The surface of the target that this nanobody covers is made mostly of loops, with a few helical residues, and mixes aromatic rings, acidic side chains and exposed backbone. The target is a DUF952 domain-containing protein from Planctomycetota, possibly a single domain of it. All complexes were modeled, and the binding outcomes are predictions drawn from them rather than measurements.

Target sequence: MPCAFLLIEPSVWESFKGELYYPPNYDSEGFIHLSYNHQLTWAANKFYAKAEGVLALEINLDALGPFVQEEPASSMGLFPHLHCGLPVKTIVTVHQGSRNAEGQWVFESV

Starting nanobody: QVQLVETGGGLVQPGGSLRLSCTASGFTIDGKTATWYRQAPGKQRELVAVIIASNDKTNYTDSVRGRFTISRDNTKNMVYLQMNSLKPEDTAVYYCNVGAFNSWGQGTQVTVSS

Backbone model:
């Protein structure tokens, strides 16, 4: 299974407690936006450009595959959409974003 | 009060069938993705089935595909799980979840035993 990532601000993640994580727009959209490895930096700089920090939560999709649909969302191809709450137990690594010399987000540990 | 209540569980022999119901109160299920989970003794809660808000397409974890069917009735504000060809490994407490509702009901016990 390819690795997928959830982008989230550190303050939101650090304050979350529970078994299943739902982003604020889950009910209006019906799914969670994830990114594959090659889409991660693009998505971080598209949606978190002005954020003070960003995390990439690496997710083991082995048990989640039936609940993921790939859909076009940009010029970066098909993005994984998760049609359930994100089980915290599926998060294998938390990657901290850093700014490069041009002020863009990168994830050196991915 | 906002809640989800699961019913329809019971004791059944291998090969039998049960239909679980999930009744939502205090909010509408219309337009929301619904899921069923289950938790066997000593195990973590696992995903079983989904019905997707945007198109009502369904999907299932591999161990139940072909045997279980998730459905909904928006006019009754209910989600269902039809369970056929039940096996001992299906023994668990079953829980529904609708939208971003982030608490669990009491669930409904399904026991498959000879």
């Amino acid at each position: 299974m390819p690795c997928a990532f959830l982008l989230i601000e550190p303050s939101v993640w650090e304050s979350f407690k529970g078994e299943l994580y739902y982003p604020p727009n889950y009910d209006s959209e019906g799914f969670i936006h994830l990114s594959y490895n090659h889409q991660l930096t693009w998505a971080a700089n598209k949606f978190y450009a002005k954020a003070e920090g960003v995390l990439a939560l690496e997710i083991n999709l082995d048990a989640l595959g039936p609940f993921v649909q790939e859909e076009p969302a940009s010029s970066m191809g098909l993005f994984p959409h998760l049609h359930c709450g994100l089980p915290v137990k599926t998060i294998v690594t938390v990657h901290q974003g850093s700014r490069n010399a041009e002020g863009q987000w990168v994830f050196e540990s991915v | 009060q906002v809640q989800l209540v699961e019913t329809g569980g019971g004791l059944v022999q291998p090969g039998g069938s049960l239909r679980l119901s999930c009744t939502a109160s205090g909010f509408t299920i219309d337009g929301k993705t619904a899921t069923w989970y289950r938790q066997a003794p000593g195990k973590q809660r696992e995903l079983v089935a989904v019905i997707i808000a945007s198109n009502d397409k369904t999907n299932y974890t591999d161990s139940v595909r072909g045997r279980f069917t998730i459905s909904r009735d928006n006019t009754k504000n209910m989600v269902y799980l039809q369970m056929n060809s039940l096996k001992p490994e299906d023994t668990a407490v079953y829980y529904c979840n609708v939208g971003a509702f982030n608490s669990w009901g009491q669930g409904t016990q399904v026991t498959v035993s000879s």

Residues are numbered sequentially along each chain, not by an antibody scheme. At the start, the binder's CDR3 lay against target Tyr22 and Asp27, CDR1 reached Gly30, and CDR2 covered Pro66, Phe67, Gln69 and His83. Framework residues met target Glu19, Leu20, Phe67, Cys84 and Lys89. Each variant was built on the template, meaning the best design up to that point.

G99R replaced a CDR3 glycine that only grazed target Tyr22, Tyr26 and Asp27. The variant was predicted to bind less avidly than the template. The arginine formed a salt bridge with Asp27, but binder Ala100 lost its backbone hydrogen bond to that residue and binder Asn102 left Tyr22. The new charge pair probably cost the loop its close fit.

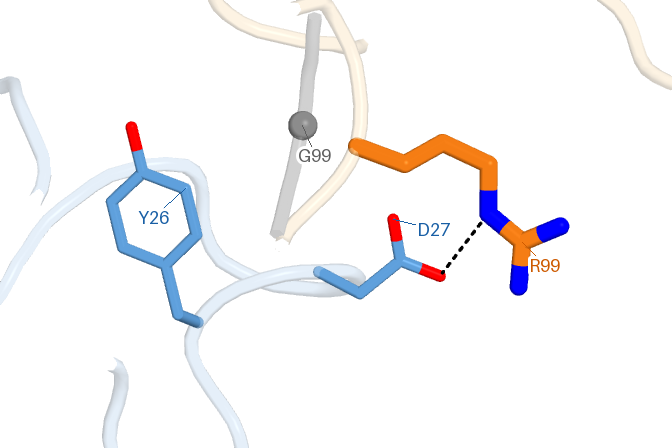
G99R beside target Tyr26 and Asp27, with the old side chain gray, the new one orange and target residues blue. The close-ups each come from a single predicted structure, whose polar contacts are dashed; the text follows the consensus of the predictions, so the two can differ.

N97F/A100G changed two CDR3 residues: Asn97 hydrogen-bonded to target Tyr22, while Ala100 rested on that ring and bonded to Asp27 through its backbone. Of the two designs, the template was the better predicted binder. Phe97 lay against Tyr22, Gly100 kept only the backbone bond, and binder Tyr37 gained bonds to Tyr22 and the Gly85 backbone. However, binder Arg45 and Trp104 lost their polar links to target Glu19, and Asn102 left Tyr22, which may have outweighed the gains.

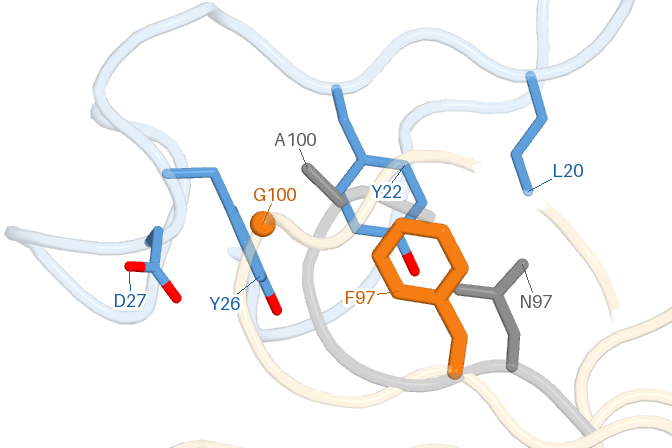
N97F/A100G with target Leu20, Tyr22, Tyr26 and Asp27.

N59Y altered a CDR2 asparagine that touched target Pro66 and hydrogen-bonded to its backbone. Predicted binding held about level, and the template stayed. The tyrosine lay against Pro66 and Gln69 without the hydrogen bond, apparently an even trade.

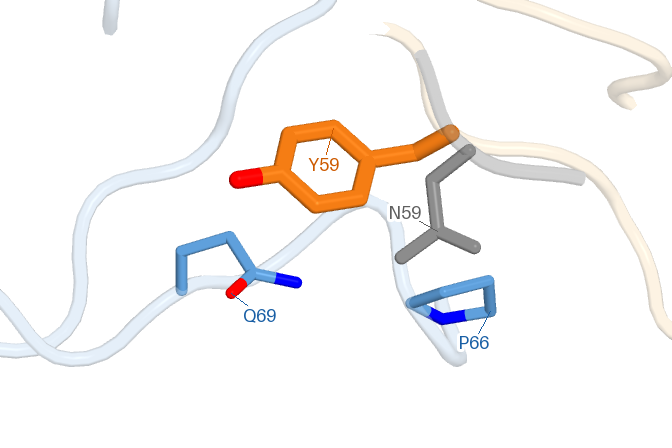
N59Y with target Pro66 and Gln69.

I52V shortened a CDR2 side chain in contact with target Gln69 and His83. This variant was expected to bind about as well as the template and was not adopted. Valine kept His83 and gave up Gln69, suggesting that the latter contact contributed little.

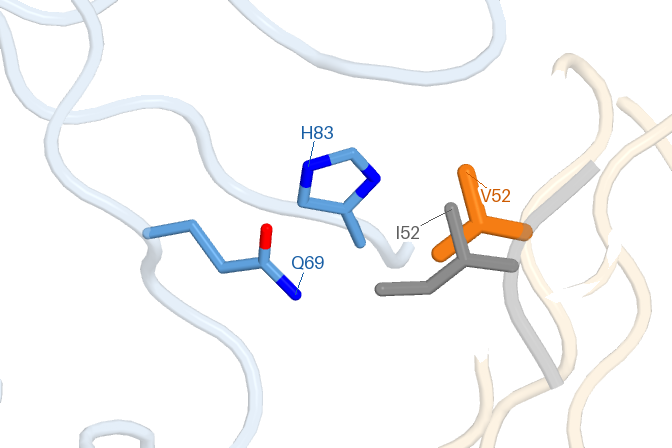
I52V with target Gln69 and His83.

T33N changed a CDR1 threonine that hydrogen-bonded to the backbone of target Gly30. The prediction favored the variant, which became the template. Asparagine kept that bond and added others to target Tyr26 and the His83 backbone, while binder Gln44 came to rest against Lys89. Its amide reaches farther than a threonine hydroxyl and can both donate and accept hydrogen bonds, which likely suited this cluster of polar groups.

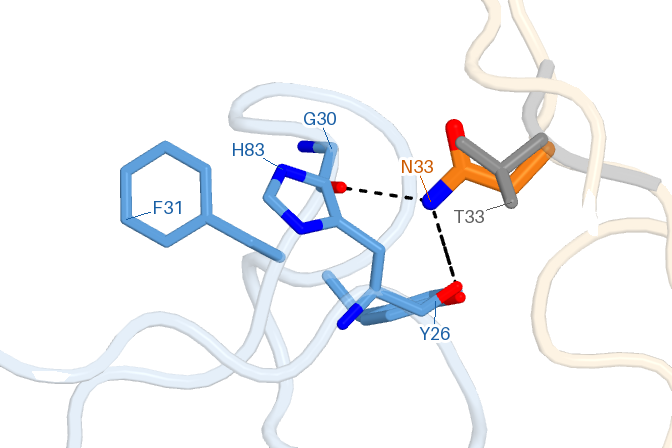
T33N with target Tyr26, Gly30, Phe31 and His83.

N33L/N102M replaced that asparagine along with Asn102 in CDR3, which in this template touched target Leu20 and Tyr22 and bonded to the Leu20 backbone. Predicted binding worsened sharply. The variant could not be placed reliably on the target. Neither new side chain can replace an amide's hydrogen bonds, a plausible cause, though the two effects could not be separated.

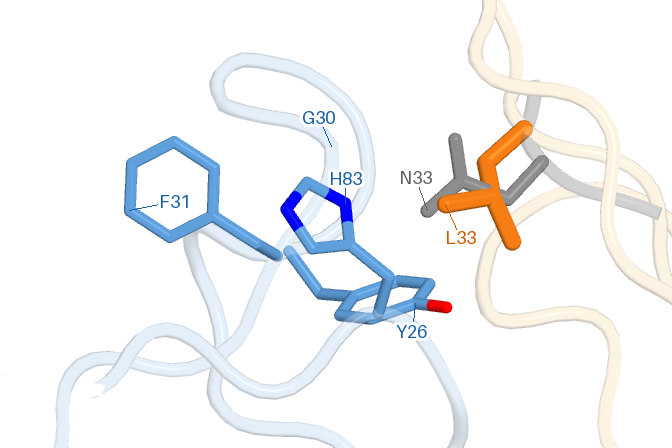
N33L with target Tyr26, Gly30, Phe31 and His83.

N33R/N102T changed the same pair, the asparagines bonded around target Gly30 and Leu20. The variant was predicted to bind far less avidly than the template. No dependable complex emerged, so polarity alone seemed insufficient: arginine may be too long for one site, or threonine too short for the other.

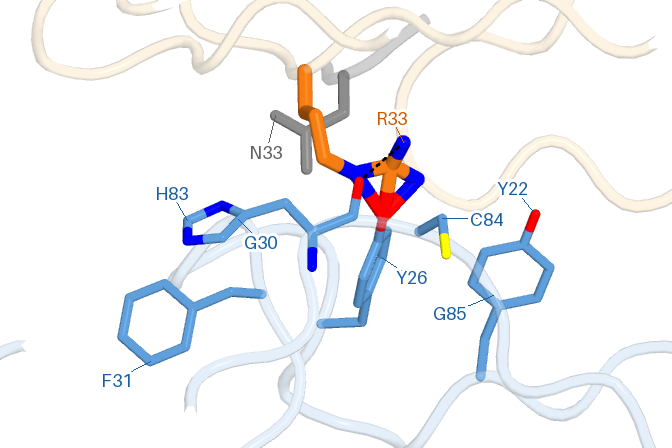
N33R with target residues including Tyr26, Gly30, Phe31 and His83.

K32E reversed the charge of a CDR1 lysine lying against target Asp27. The template was by far the better predicted binder. Glutamate put a negative charge close to the aspartate, and repulsion is the likely explanation. A new contact between binder Ile52 and target Gln69 did not compensate.

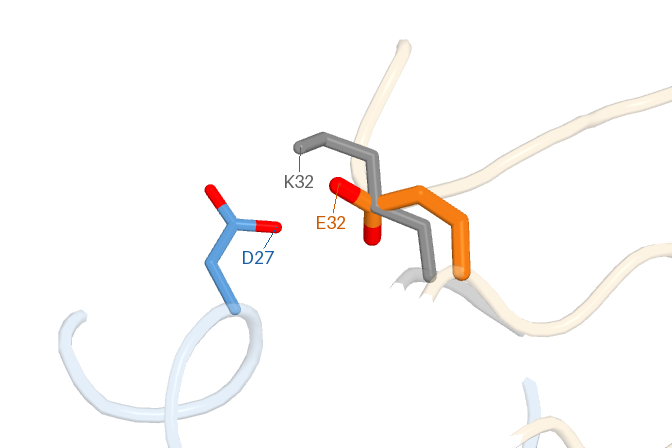
K32E with target Asp27.

T35Y/F101Q changed two residues with only glancing contacts, CDR1 Thr35 near target His83 and Cys84, and CDR3 Phe101 near Tyr22. Predicted binding improved, and both mutations joined T33N in the template. Tyr35 lay against Cys84 and hydrogen-bonded to Tyr26 and the His83 backbone, while Gln101 stayed peripheral. Binder Asn33 gave up its His83 bond, Asn59 moved from target Pro66 to Phe67, Ala100 gained Tyr26, and Asn102 bonded to the Glu19 backbone. The tyrosine plausibly filled space that threonine could not reach, but neither mutation was tested alone.

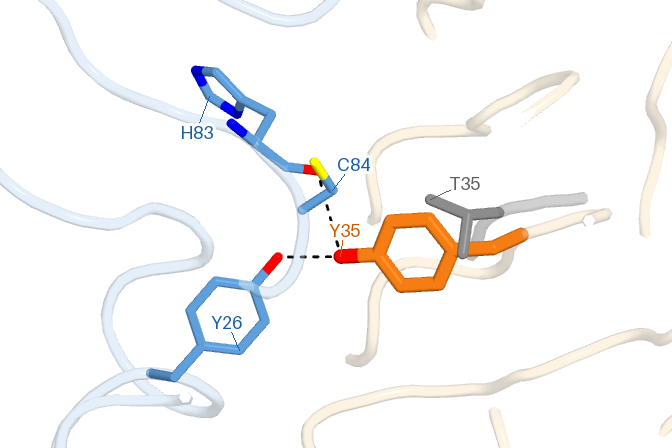
T35Y with target Tyr26, His83 and Cys84.

N33T/A53S returned Asn33, now bonded only to the target Gly30 backbone, to threonine, and changed a CDR2 alanine with no steady contact. The variant was expected to bind less avidly than the template. Thr33 merely brushed His83, and Ser53 remained uninvolved. Binder Tyr35 lost its His83 bond and Ala100 its Tyr26 contact, although Gln44 and Arg45 gained bonds to target Lys89. The result agreed with the earlier preference for asparagine, though a cost from the serine could not be excluded.

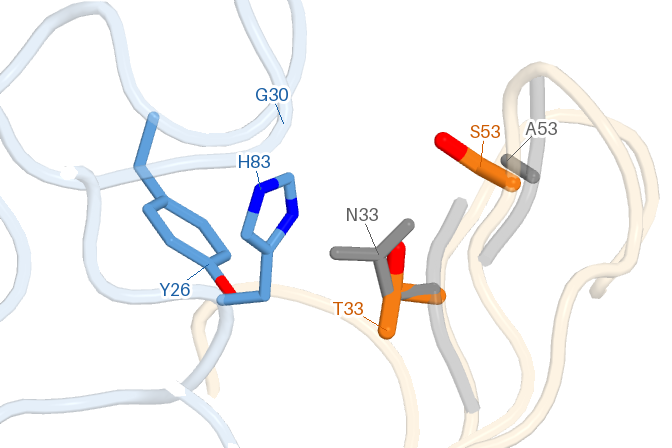
N33T/A53S with target Tyr26, Gly30 and His83.

Y35K/N59V replaced the tyrosine that met target Tyr26, His83 and Cys84, and the asparagine against Phe67. The comparison strongly favored the template as the predicted binder. Lysine kept both hydrogen bonds but not the Cys84 contact, and valine touched Pro66, Phe67 and Gln69. The binder shifted, gaining a bond from its Lys57 to Gln69 but losing framework contacts with target Glu19, Cys84 and Lys89. The tyrosine ring may have helped seat the binder, although the valine could also have driven the shift.

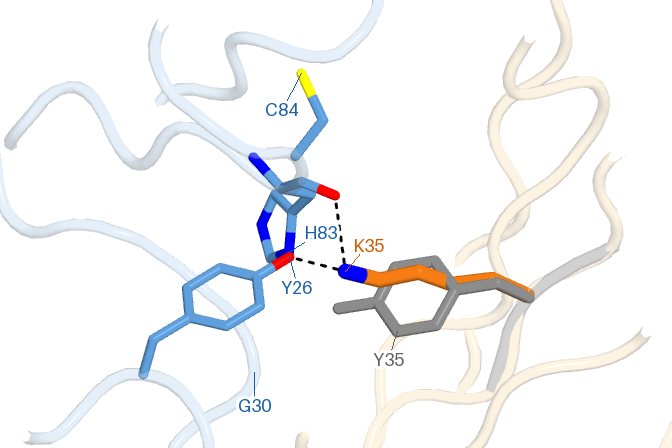
Y35K with target Tyr26, Gly30, His83 and Cys84, the old binder laid onto the new pose.

G31L/V50L enlarged a CDR1 glycine that skimmed target Asp27 and a CDR2 valine resting on Phe67. Predicted binding worsened. Both leucines made essentially the same contacts as their predecessors, so the contacts did not explain the decline.

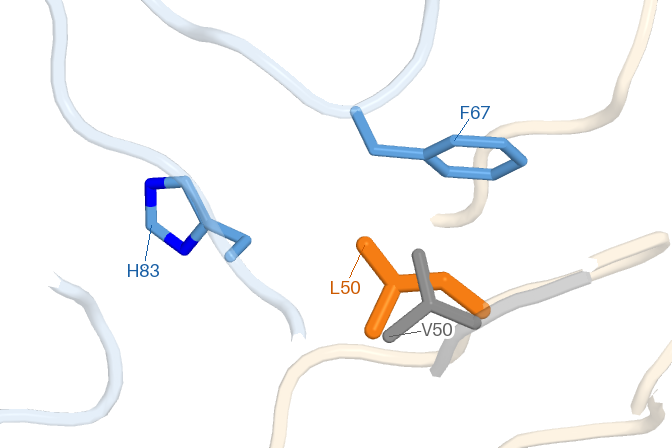
V50L with target Phe67 and His83.

A100W put a large ring system in place of the CDR3 alanine that sat against target Tyr22 and Tyr26 and bonded through its backbone to Asp27. The variant was predicted to bind much less avidly than the template. Its position on the target was uncertain, probably because a space suited to a methyl group could not take an indole.

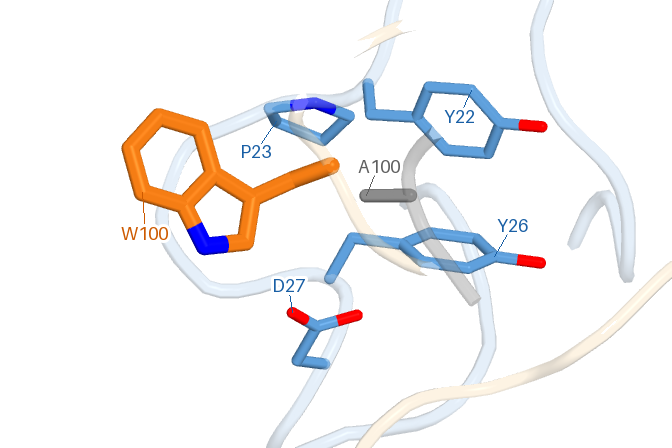
A100W with target Tyr22, Pro23, Tyr26 and Asp27.

A100Y placed a single ring at the same site beside target Tyr22 and Tyr26. The template was again much the better predicted binder. The variant found no trustworthy binding mode, consistent with crowding that a hydroxyl group could not offset.

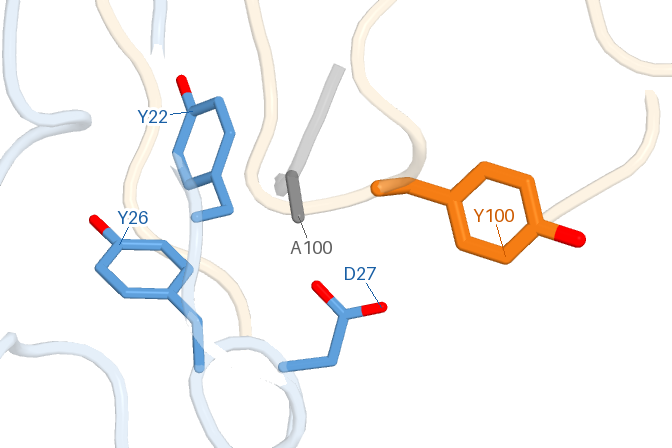
A100Y with target Tyr22, Tyr26 and Asp27.

Y35R/N102F replaced the tyrosine bonded to target Tyr26 and His83, and the asparagine that touched Leu20 and bonded to the Glu19 and Leu20 backbone. Predicted binding fell steeply. No convincing complex formed in the model. Phenylalanine cannot make the amide's bonds, and arginine swaps a rigid ring for a flexible, charged chain, so either could have been responsible.

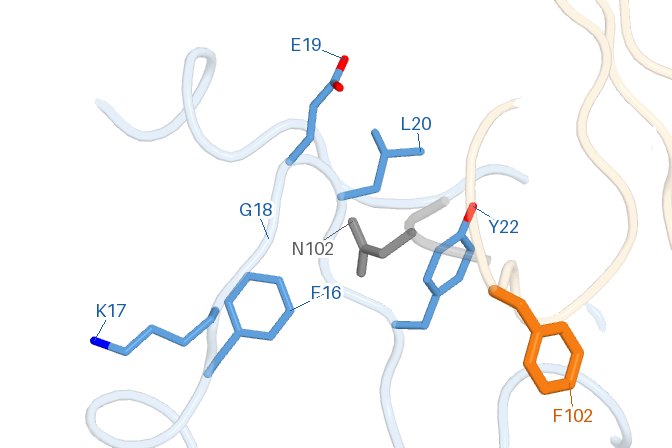
N102F with target residues including Glu19, Leu20 and Tyr22, the variant laid onto the earlier design's pose.

N33D/Q101F changed the asparagine bonded to the target Gly30 backbone and restored phenylalanine at a position only lightly in touch with Leu20 and Tyr22. The variant was expected to bind far less avidly than the template. It had no well-defined placement. Since earlier templates carried Phe101, suspicion falls on aspartate, which is charged and cannot donate a hydrogen bond to a backbone carbonyl, but that mutation was not isolated.

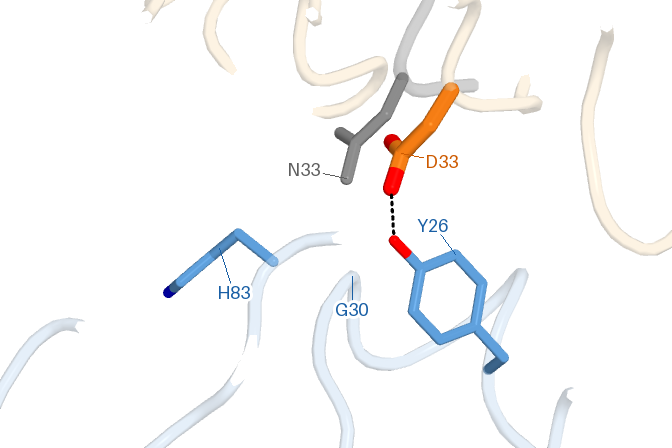
N33D with target Tyr26, Gly30 and His83.

A100I introduced a branched aliphatic side chain where alanine met target Tyr22, Tyr26 and Asp27. The template was the better predicted binder by a wide margin. Isoleucine touched all three residues, but the backbone hydrogen bond to Asp27 was gone. Even without a ring, extra bulk seemed to hold the loop away from its preferred position.

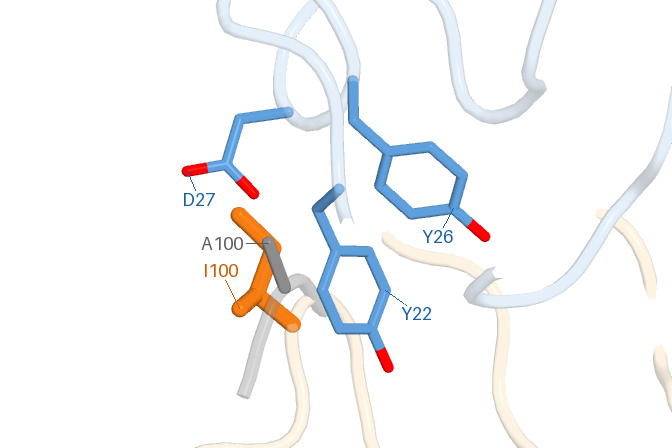
A100I with target Tyr22, Tyr26 and Asp27.

N33W exchanged the amide bonded to the target Gly30 backbone for an indole. Predicted binding worsened greatly. The complex could not be modeled with confidence, suggesting that this polar site had little room for so large a group.

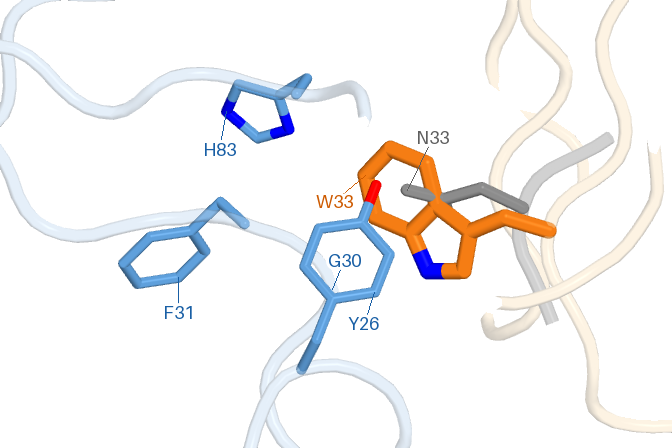
N33W with target Tyr26, Gly30, Phe31 and His83.

The best design overall was T33N/T35Y/F101Q. It had a confidently modeled interface and was predicted to bind far better than the starting nanobody.

Best design: QVQLVETGGGLVQPGGSLRLSCTASGFTIDGKNAYWYRQAPGKQRELVAVIIASNDKTNYTDSVRGRFTISRDNTKNMVYLQMNSLKPEDTAVYYCNVGAQNSWGQGTQVTVSS

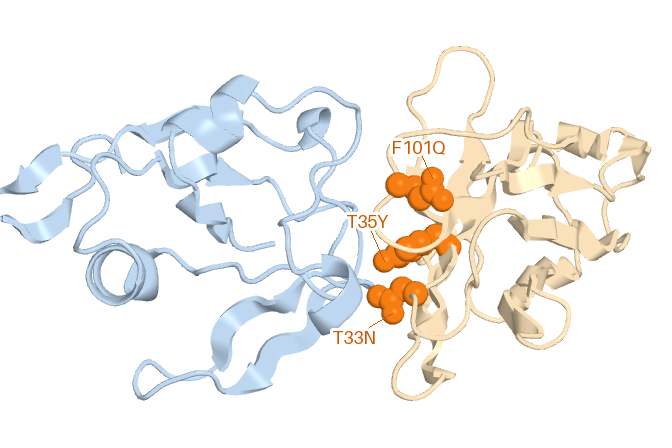
The whole final complex, with the target pale blue, the binder pale orange and side chains that differ from the start as orange spheres.

For this target, the predictions favor compact, well-placed side chains around its Tyr22, Tyr26, Asp27 and Gly30. In CDR1, they favor lysine at binder position 32 for a salt bridge with Asp27, and a small neutral amide at 33 to bond to the Gly30 backbone. Tyrosine at 35, supported only by paired mutations, joins target Tyr26, His83 and Cys84. In CDR3, they favor glycine over arginine at 99, alanine at 100 against the two target tyrosines, and asparagine at 102 for the Glu19 and Leu20 backbone, though 102 was never changed alone.

The modeled interface also rests on binder Arg45 and Trp104 holding target Glu19, and on the aliphatic Leu47, Val50 and Ile52 covering Phe67, Cys84 and His83. Positions 52 and 59 tolerated valine and tyrosine, respectively, without predicted gain. The predictions argue against an acid at 32 and bulk at 33 or 100, and less directly against charged side chains at 33 or 35. New contacts tended not to pay when they came at the expense of the links to target Glu19 or the backbone bond from position 100 to Asp27.